Researcher: The target is the NEDD8-conjugating enzyme ubc-12 from Caenorhabditis elegans: MFNLQKRINGNNEDGRYLETRIAVRDKLLAQELQQLETALRDQKQKLWHLEVPSTSCLHELELTVTPQEGIYRGGKFRFKITVPPEYNNVPPVVKCLTKVWHPNINEDGSICLSILRQNSLDQYGWRPTRNLTDVVHGLVSLFNDLMDFNDALNIQAAQMWSQNRESFNHRVREYISRYC

The starting design is a 70-residue minibinder: PSPFERRAARLLRLARNNPDAREFVEAGRARYREYVQAVEDGEPEDAREFLEEIAEPLLNTAQEILRRAQ

A model of the two together, with the target as the first chain:
């Protein structure tokens, strides 16, 4: 596992190894997209929807999260999920496409979510035993009412949350109205 | 039993009191069963590469967790 990046990079001219990783990644995608279809059908509330914009490019996914309660209710938050050839030894790359006022989502779309961190052996970071369903549930969980900001990405939003909850709520609703 | 299955059994015994390592061994065994089923079903895709790139690395991770715990 710790040698995967080295195997890929150590022979940049060996397209056969890259083809192997792409084939393995695509097999995982086929399996995990089926798992996601089951999870979609099992939802009690419509909290998310996943699209594959190009059927010839299964590794580029678009997730829409629609919180049904709490401060982000009524929002429609889009994410781009890119699954690299080294998946599942590395996490997918996720960007938020919707501008949102959130302590763990920057305005440039960067996301702070522990399961997306490549700290492969701790119990909170990315692990090869996680899958895309875990990623979707993690992204949905960003909009839960229970927030703990030990290492906030958007410091201004985190300060506003702790110092003036009403101003935080107003800014969140303003962003939803403007950008959703 | 296959070499993979013998290695997995050994790692499970070594991980008796290490739930983290056991998680990776069990995940590797599940992936291995998928590989065996795919071969039995006559699916010709890179089954050996799936074993080498998915199932075996899960056992490698379990082994590394156990090594760090020493």

Where do they meet?

Modeller: The binder's second and third helices face a helical stretch of the target, from Thr20 to Gln31, and a target loop carrying Arg127, Pro128 and Thr129. All structures here are predicted, and the binding outcomes are computed from them, not measured.

Researcher: What happens to affinity when the binder has tyrosine in place of Phe24 and histidine in place of Glu49?

Modeller: Predicted affinity rises sharply, making this mutant the current lead. In helix 2, Tyr24 keeps phenylalanine's contacts with target Arg127 and Thr129 but loses Pro128. In helix 3, Glu49 rests only on target Thr20, whereas His49 also meets Tyr17, Arg21 and Val24, hydrogen-bonding to Arg21. The binder shifts too, so credit is hard to assign.

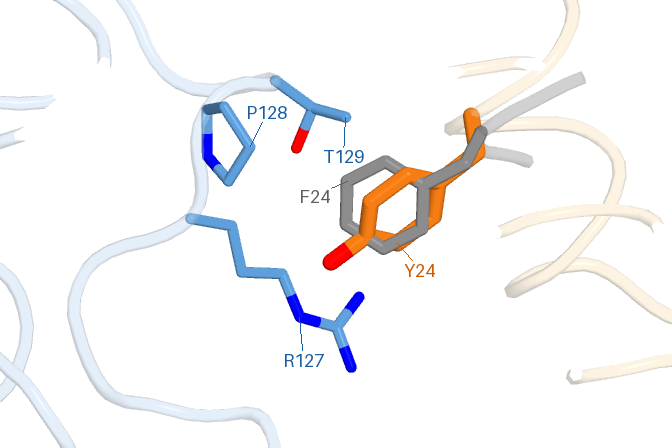
Tyrosine (orange) in place of Phe24 (gray), with target Arg127, Pro128 and Thr129 (blue). The close-ups each come from a single predicted structure, whose polar contacts are dashed; only those that persist from model to model count as bonds in the text.

Researcher: How does asparagine in place of Ala27, with tyrosine in place of His49, rank against the current lead?

Modeller: Below it, by prediction. Asn27, in helix 2, touches target Thr129 as alanine does. Tyr49 covers the same patch as histidine but lacks the hydrogen bond to target Arg21, and binder Arg31 and Asp46 lose contacts too. Either substitution could be responsible.

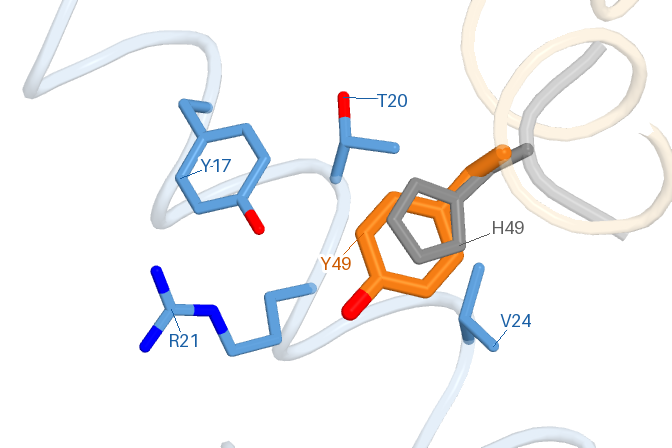
Tyrosine in place of His49, with target Tyr17, Thr20, Arg21 and Val24.

Researcher: Does methionine in place of Ile54 make a weaker or stronger partner?

Modeller: Stronger, as modelled, and it becomes the current lead. From helix 3, isoleucine only grazes target Arg21 and Val24, while methionine settles against Val24. Its longer, flexible chain probably reaches that nonpolar surface more easily.

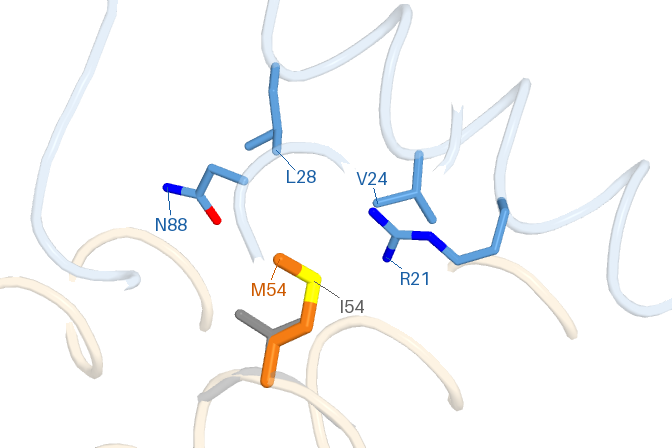
Methionine in place of Ile54, with target Arg21, Val24, Leu28 and Asn88.

Researcher: What do leucine in place of Glu23 and tryptophan in place of Arg31 do to affinity?

Modeller: It is predicted to fall steeply. In the current lead's helix 2, Glu23 pairs with target Arg127 and Arg130 and hydrogen-bonds to Thr129, while Arg31 lies against target Leu28. The mutant cannot be placed reliably, so its contacts are unknown.

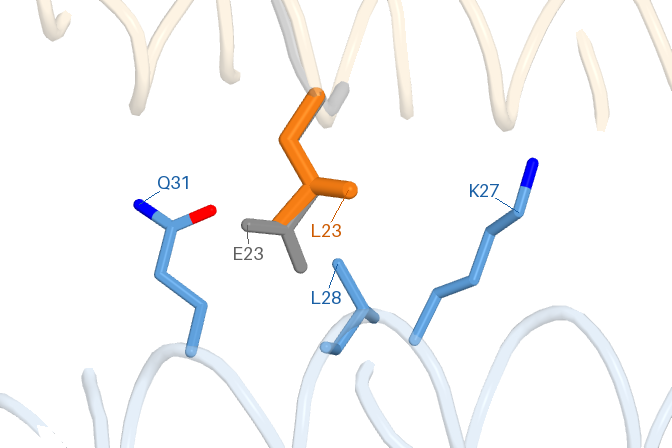
Leucine in place of Glu23, with the old binder overlaid on the new pose beside target Lys27, Leu28 and Gln31.

Researcher: Where does threonine in place of Ala27, with aspartate in place of Glu45, rank?

Modeller: Level with the current lead in predicted binding, so neither is adopted here. Thr27 touches target Thr129 like alanine. Either acid at binder position 45 only brushes target Thr20, with aspartate also skimming Arg16.

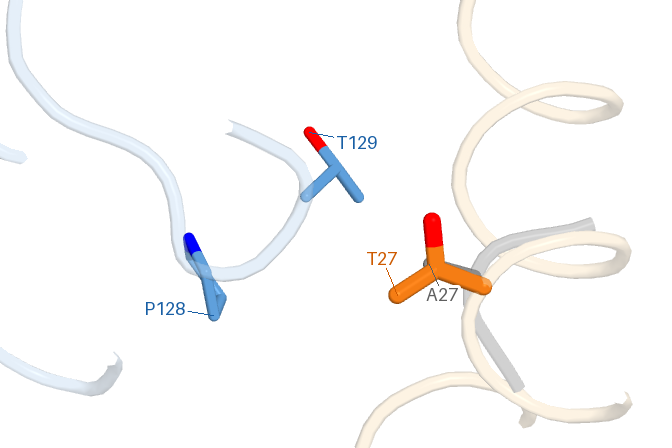
Threonine in place of Ala27, with target Pro128 and Thr129.

Researcher: Is the binder weaker or stronger with threonine in place of Glu34 and alanine in place of His49?

Modeller: Much weaker, the prediction says. Thr34, in helix 2, turns a glancing contact with target Gln31 into a hydrogen bond. Ala49 loses the bond to target Arg21 and scarcely reaches Thr20 and Val24. Uncovering that patch is a plausible cause, though the substitutions are not separated.

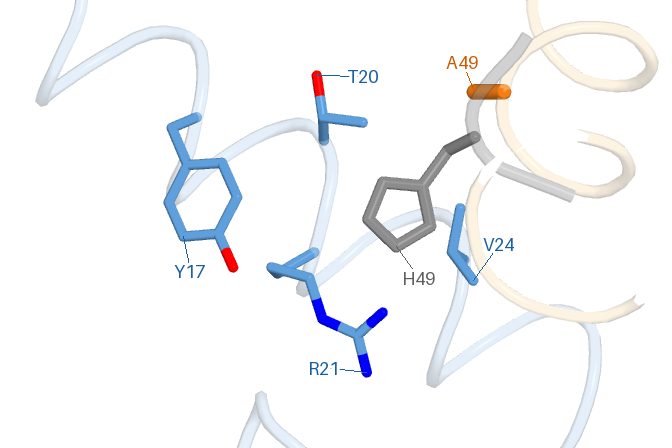
Alanine in place of His49, with target Tyr17, Thr20, Arg21 and Val24.

Researcher: What happens with glutamate in place of His49 alone?

Modeller: Computed affinity drops sharply. Histidine's packing and hydrogen bond give way to a complex with no dependable arrangement. Position 49 therefore matters in itself, perhaps because a carboxylate is costly to bury near target Val24.

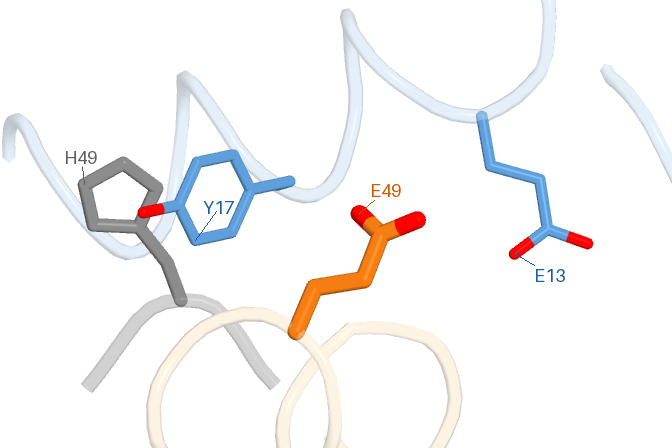
Glutamate in place of His49, with the old binder overlaid on the new pose beside target Glu13 and Tyr17.

Researcher: How does aspartate in place of Glu45 rank by itself?

Modeller: Level in the predictions, so Glu45 stays. Both acids skim target Thr20, and aspartate also Arg16, suggesting that this helix 3 position lies at the rim.

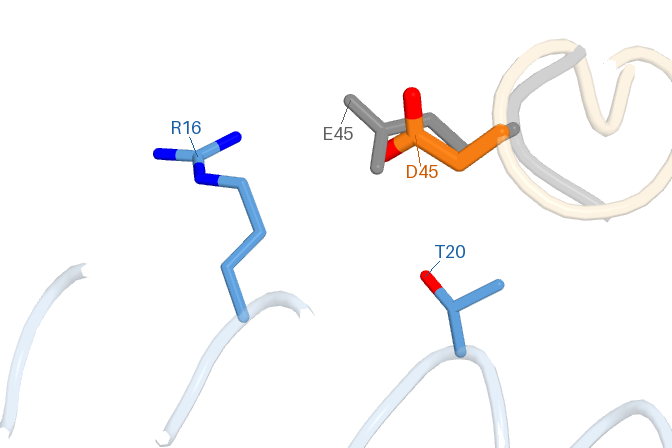
Aspartate in place of Glu45, with target Arg16 and Thr20.

Researcher: Is glutamine in place of Ala27 weaker or stronger?

Modeller: Far weaker, as computed. Alanine sits against target Thr129, while the mutant has no trustworthy placement. Glutamine may be too long for the space beside that loop.

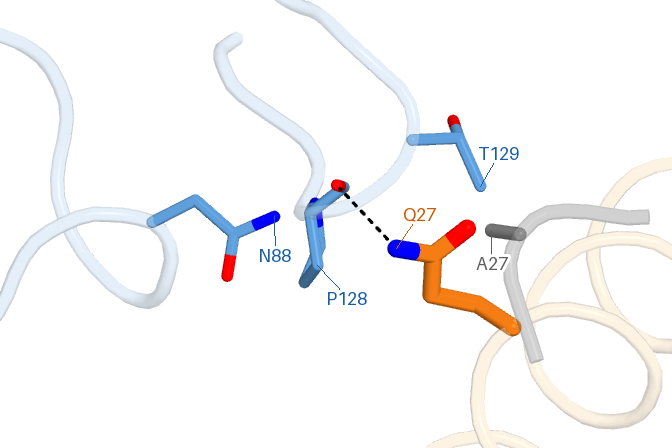
Glutamine in place of Ala27, with target Asn88, Pro128 and Thr129.

Researcher: How does affinity respond to threonine in place of Ala27 and valine in place of Asp46?

Modeller: It rises slightly in the prediction, and both enter the current lead. Thr27 keeps the contact with target Thr129. Val46, in helix 3, gives up a salt bridge to target Lys27 but still lies against it, presumably along its hydrocarbon stem. Binder Glu34 also engages target Gln31. Threonine's earlier neutral showing hints at valine, without isolating it.

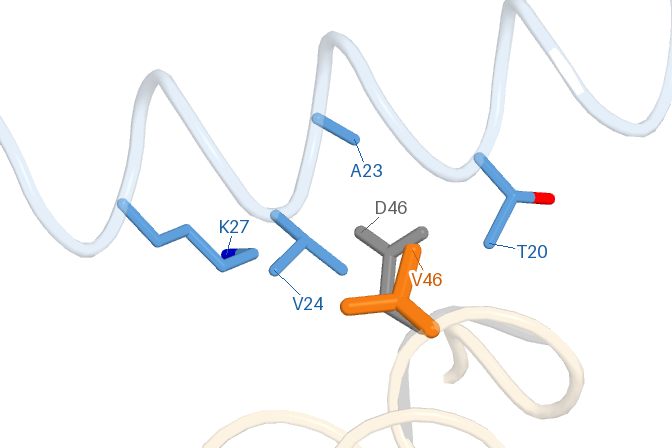
Valine in place of Asp46, with target Thr20, Ala23, Val24 and Lys27.

Researcher: Where does glutamate in place of Asp20, with tyrosine in place of Phe50, stand?

Modeller: Slightly below the current lead, as modelled. Either acid at binder position 20 pairs with target Arg127. Phe50, in helix 3, covers target Val24, Lys27 and Leu28, but tyrosine loses Leu28. Its hydroxyl may suit that greasy surface poorly, though Glu20 could contribute.

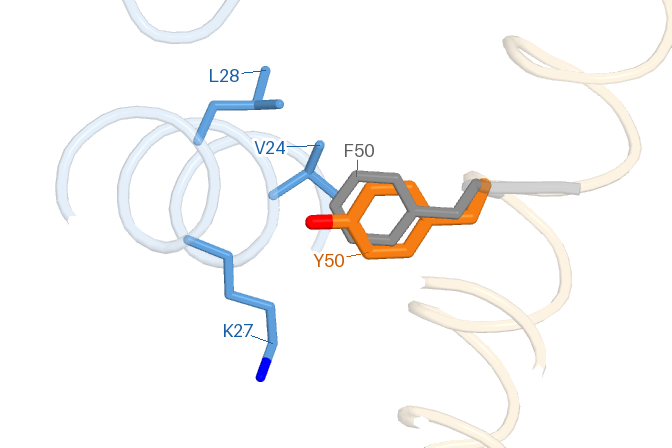
Tyrosine in place of Phe50, with target Val24, Lys27 and Leu28.

Researcher: Do tyrosines in place of Glu34 and Leu58 weaken or strengthen binding?

Modeller: Neither, by prediction, and they are not kept. Tyr34 retains the hydrogen bond to target Gln31 and adds Lys27 and Leu28 contacts. Tyr58, in helix 3, rests on target Pro128 like leucine and adds a hydrogen bond to Asn88. The contacts do not explain why nothing is gained.

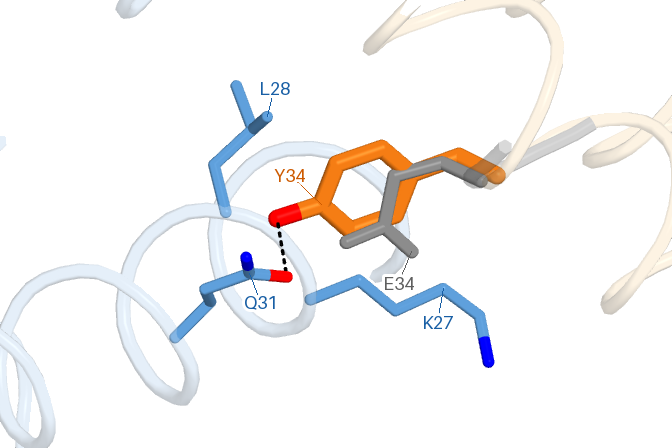
Tyrosine in place of Glu34, with target Lys27, Leu28 and Gln31.

Researcher: What happens to affinity with leucine in place of His49?

Modeller: It is expected to hold steady, so histidine stays. Leucine loses the contact with target Tyr17 and the bond to Arg21 but still covers Thr20, Arg21 and Val24. Packing seems to matter more than that hydrogen bond.

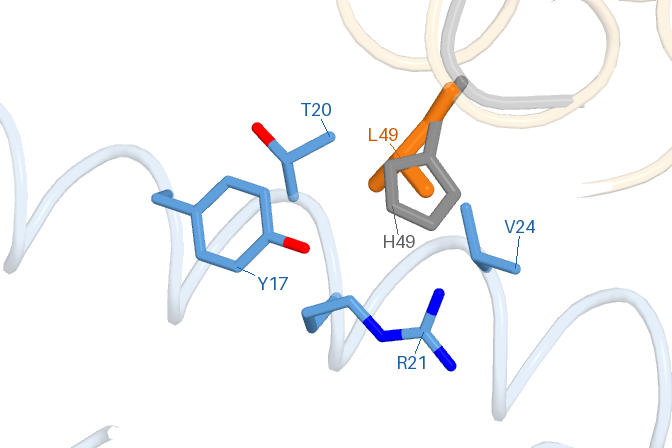
Leucine in place of His49, with target Tyr17, Thr20, Arg21 and Val24.

Researcher: How should asparagine in place of Thr27 be ranked?

Modeller: Level, as computed, and threonine remains. Both modest side chains touch target Thr129. This casts suspicion on Tyr49 in the earlier pair, although the background differs.

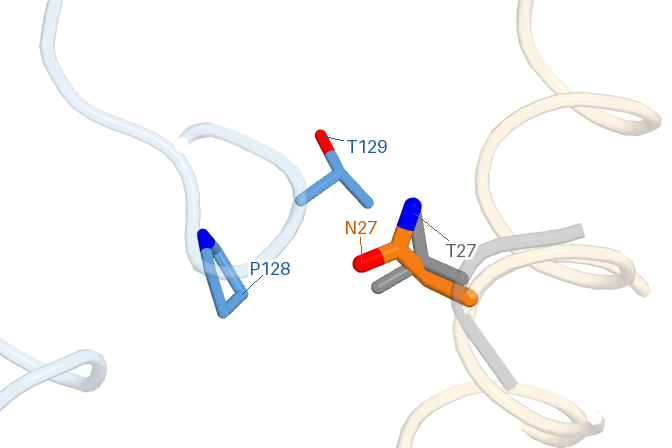
Asparagine in place of Thr27, with target Pro128 and Thr129.

Researcher: Is tyrosine in place of Glu34, alone, weaker or stronger?

Modeller: Apparently neither in the model, so Glu34 stays. The ring again preserves the bond to target Gln31 and adds Lys27 and Leu28, suggesting that extra coverage here is worth little.

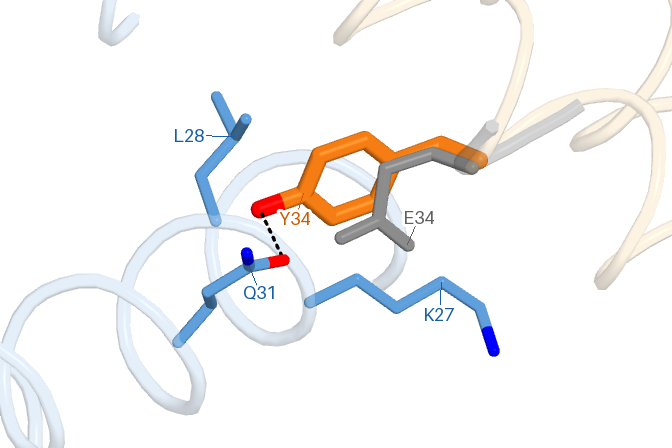
Tyrosine in place of Glu34, with target Lys27, Leu28 and Gln31.

Researcher: What follows from serine in place of Arg31 and lysine in place of Glu43?

Modeller: Predicted affinity falls. Arg31 leans on target Leu28, and Glu43, in a binder loop, pairs with target Lys27; neither replacement keeps a lasting contact. Serine is probably too short, and lysine may be repelled. Binder Glu34 and Asp41 pair with that target lysine instead, evidently without compensating.

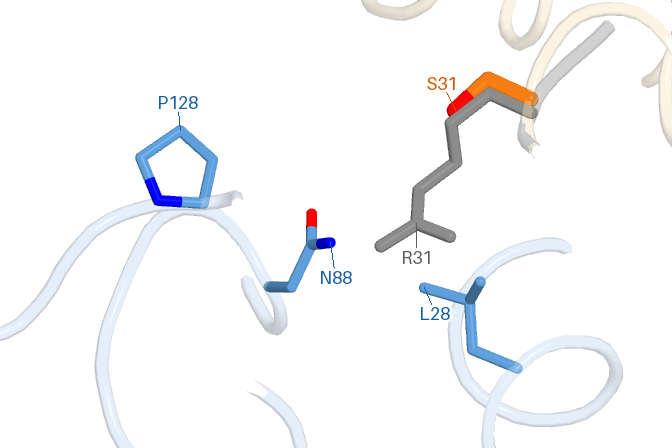
Serine in place of Arg31, with target Leu28, Asn88 and Pro128.

Researcher: How does tryptophan in place of His49, with arginine in place of Met54, rank?

Modeller: Far below the current lead in predicted binding. Trp49 covers histidine's patch without bonding to target Arg21. Arg54 abandons target Val24 for a hydrogen bond to the target's Tyr87 backbone. Excess bulk, lost packing or positive charge near target Arg21 could each contribute.

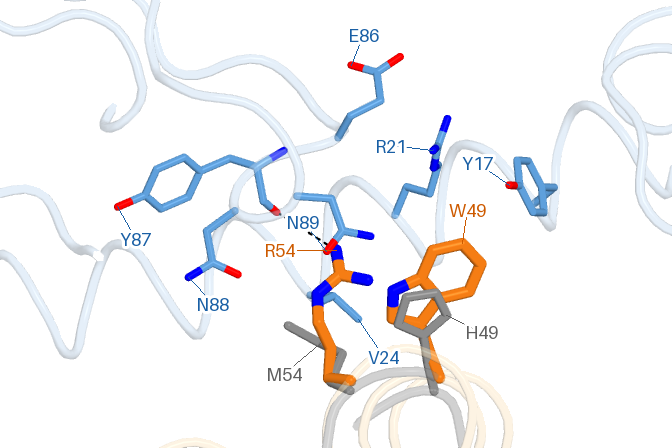
Tryptophan in place of His49 and arginine in place of Met54, with target residues including Tyr17, Arg21, Val24 and Tyr87.

Researcher: Does leucine in place of Glu23, alone, give a weaker or stronger partner?

Modeller: Neither, as predicted, and glutamate is retained. Leucine still touches target Thr129 but loses the hydrogen bond there and the salt bridge to Arg127. Those seem dispensable, which points toward Trp31 in the earlier pair, albeit on a different lead.

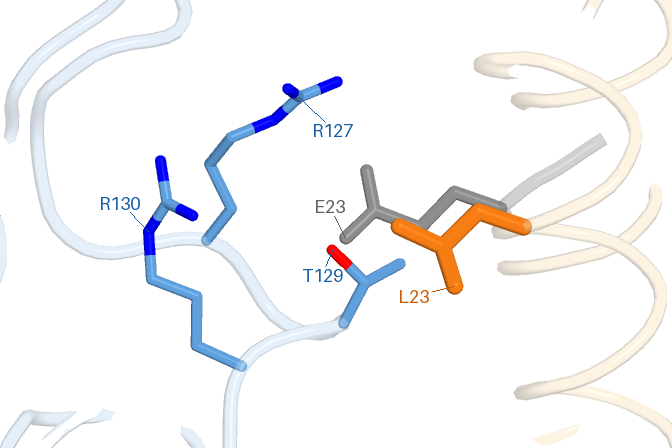
Leucine in place of Glu23, with target Arg127, Thr129 and Arg130.

Researcher: What happens with aspartate in place of Glu34 and phenylalanine in place of His49?

Modeller: Modelled affinity holds steady, leaving the current lead unchanged. Asp34 packs less but keeps the hydrogen bond to target Gln31. Phe49 covers the same residues as histidine without bonding to target Arg21, again suggesting that packing suffices.

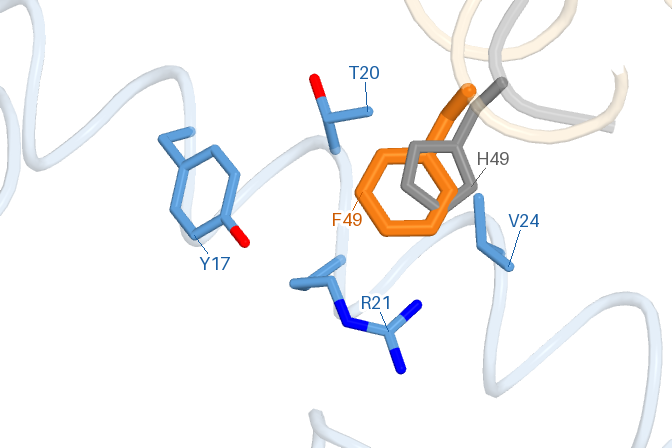
Phenylalanine in place of His49, with target Tyr17, Thr20, Arg21 and Val24.

Researcher: Which design ranks best overall?

Modeller: The one carrying Tyr24, Thr27, Val46, His49 and Met54, confidently placed and predicted to bind far better than the start: PSPFERRAARLLRLARNNPDAREYVETGRARYREYVQAVEDGEPEVARHFLEEMAEPLLNTAQEILRRAQ

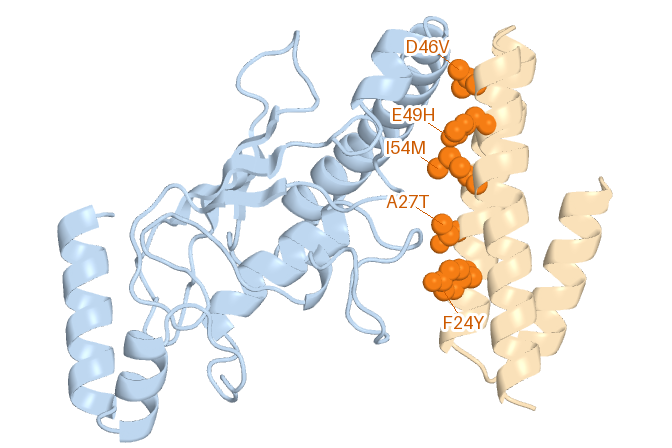
The final complex, with the target pale blue, the binder pale orange and side chains that differ from the start as orange spheres.

Researcher: What does this target want from a binder?

Modeller: The predictions favor uncharged packing on the target helix around Val24. Binder position 49 is the clearest case: histidine, leucine or phenylalanine serves, glutamate does not, and alanine, tyrosine and tryptophan appear only in losing pairs. Nearby, they favor methionine at 54 and, more tentatively, phenylalanine at 50 and valine at 46.

Against the target loop, the best binder uses Asp20 and Glu23 to pair with Arg127, with Tyr24 and Leu58 supplying packing. Binder position 27 accepts alanine, threonine or asparagine, but the longer glutamine is best avoided. The predictions also favor retaining binder Arg31 and Glu43, facing target Leu28 and Lys27. Binder positions 23, 34 and 45 tolerate change, and extra contacts from 34 or 58 bring no predicted gain.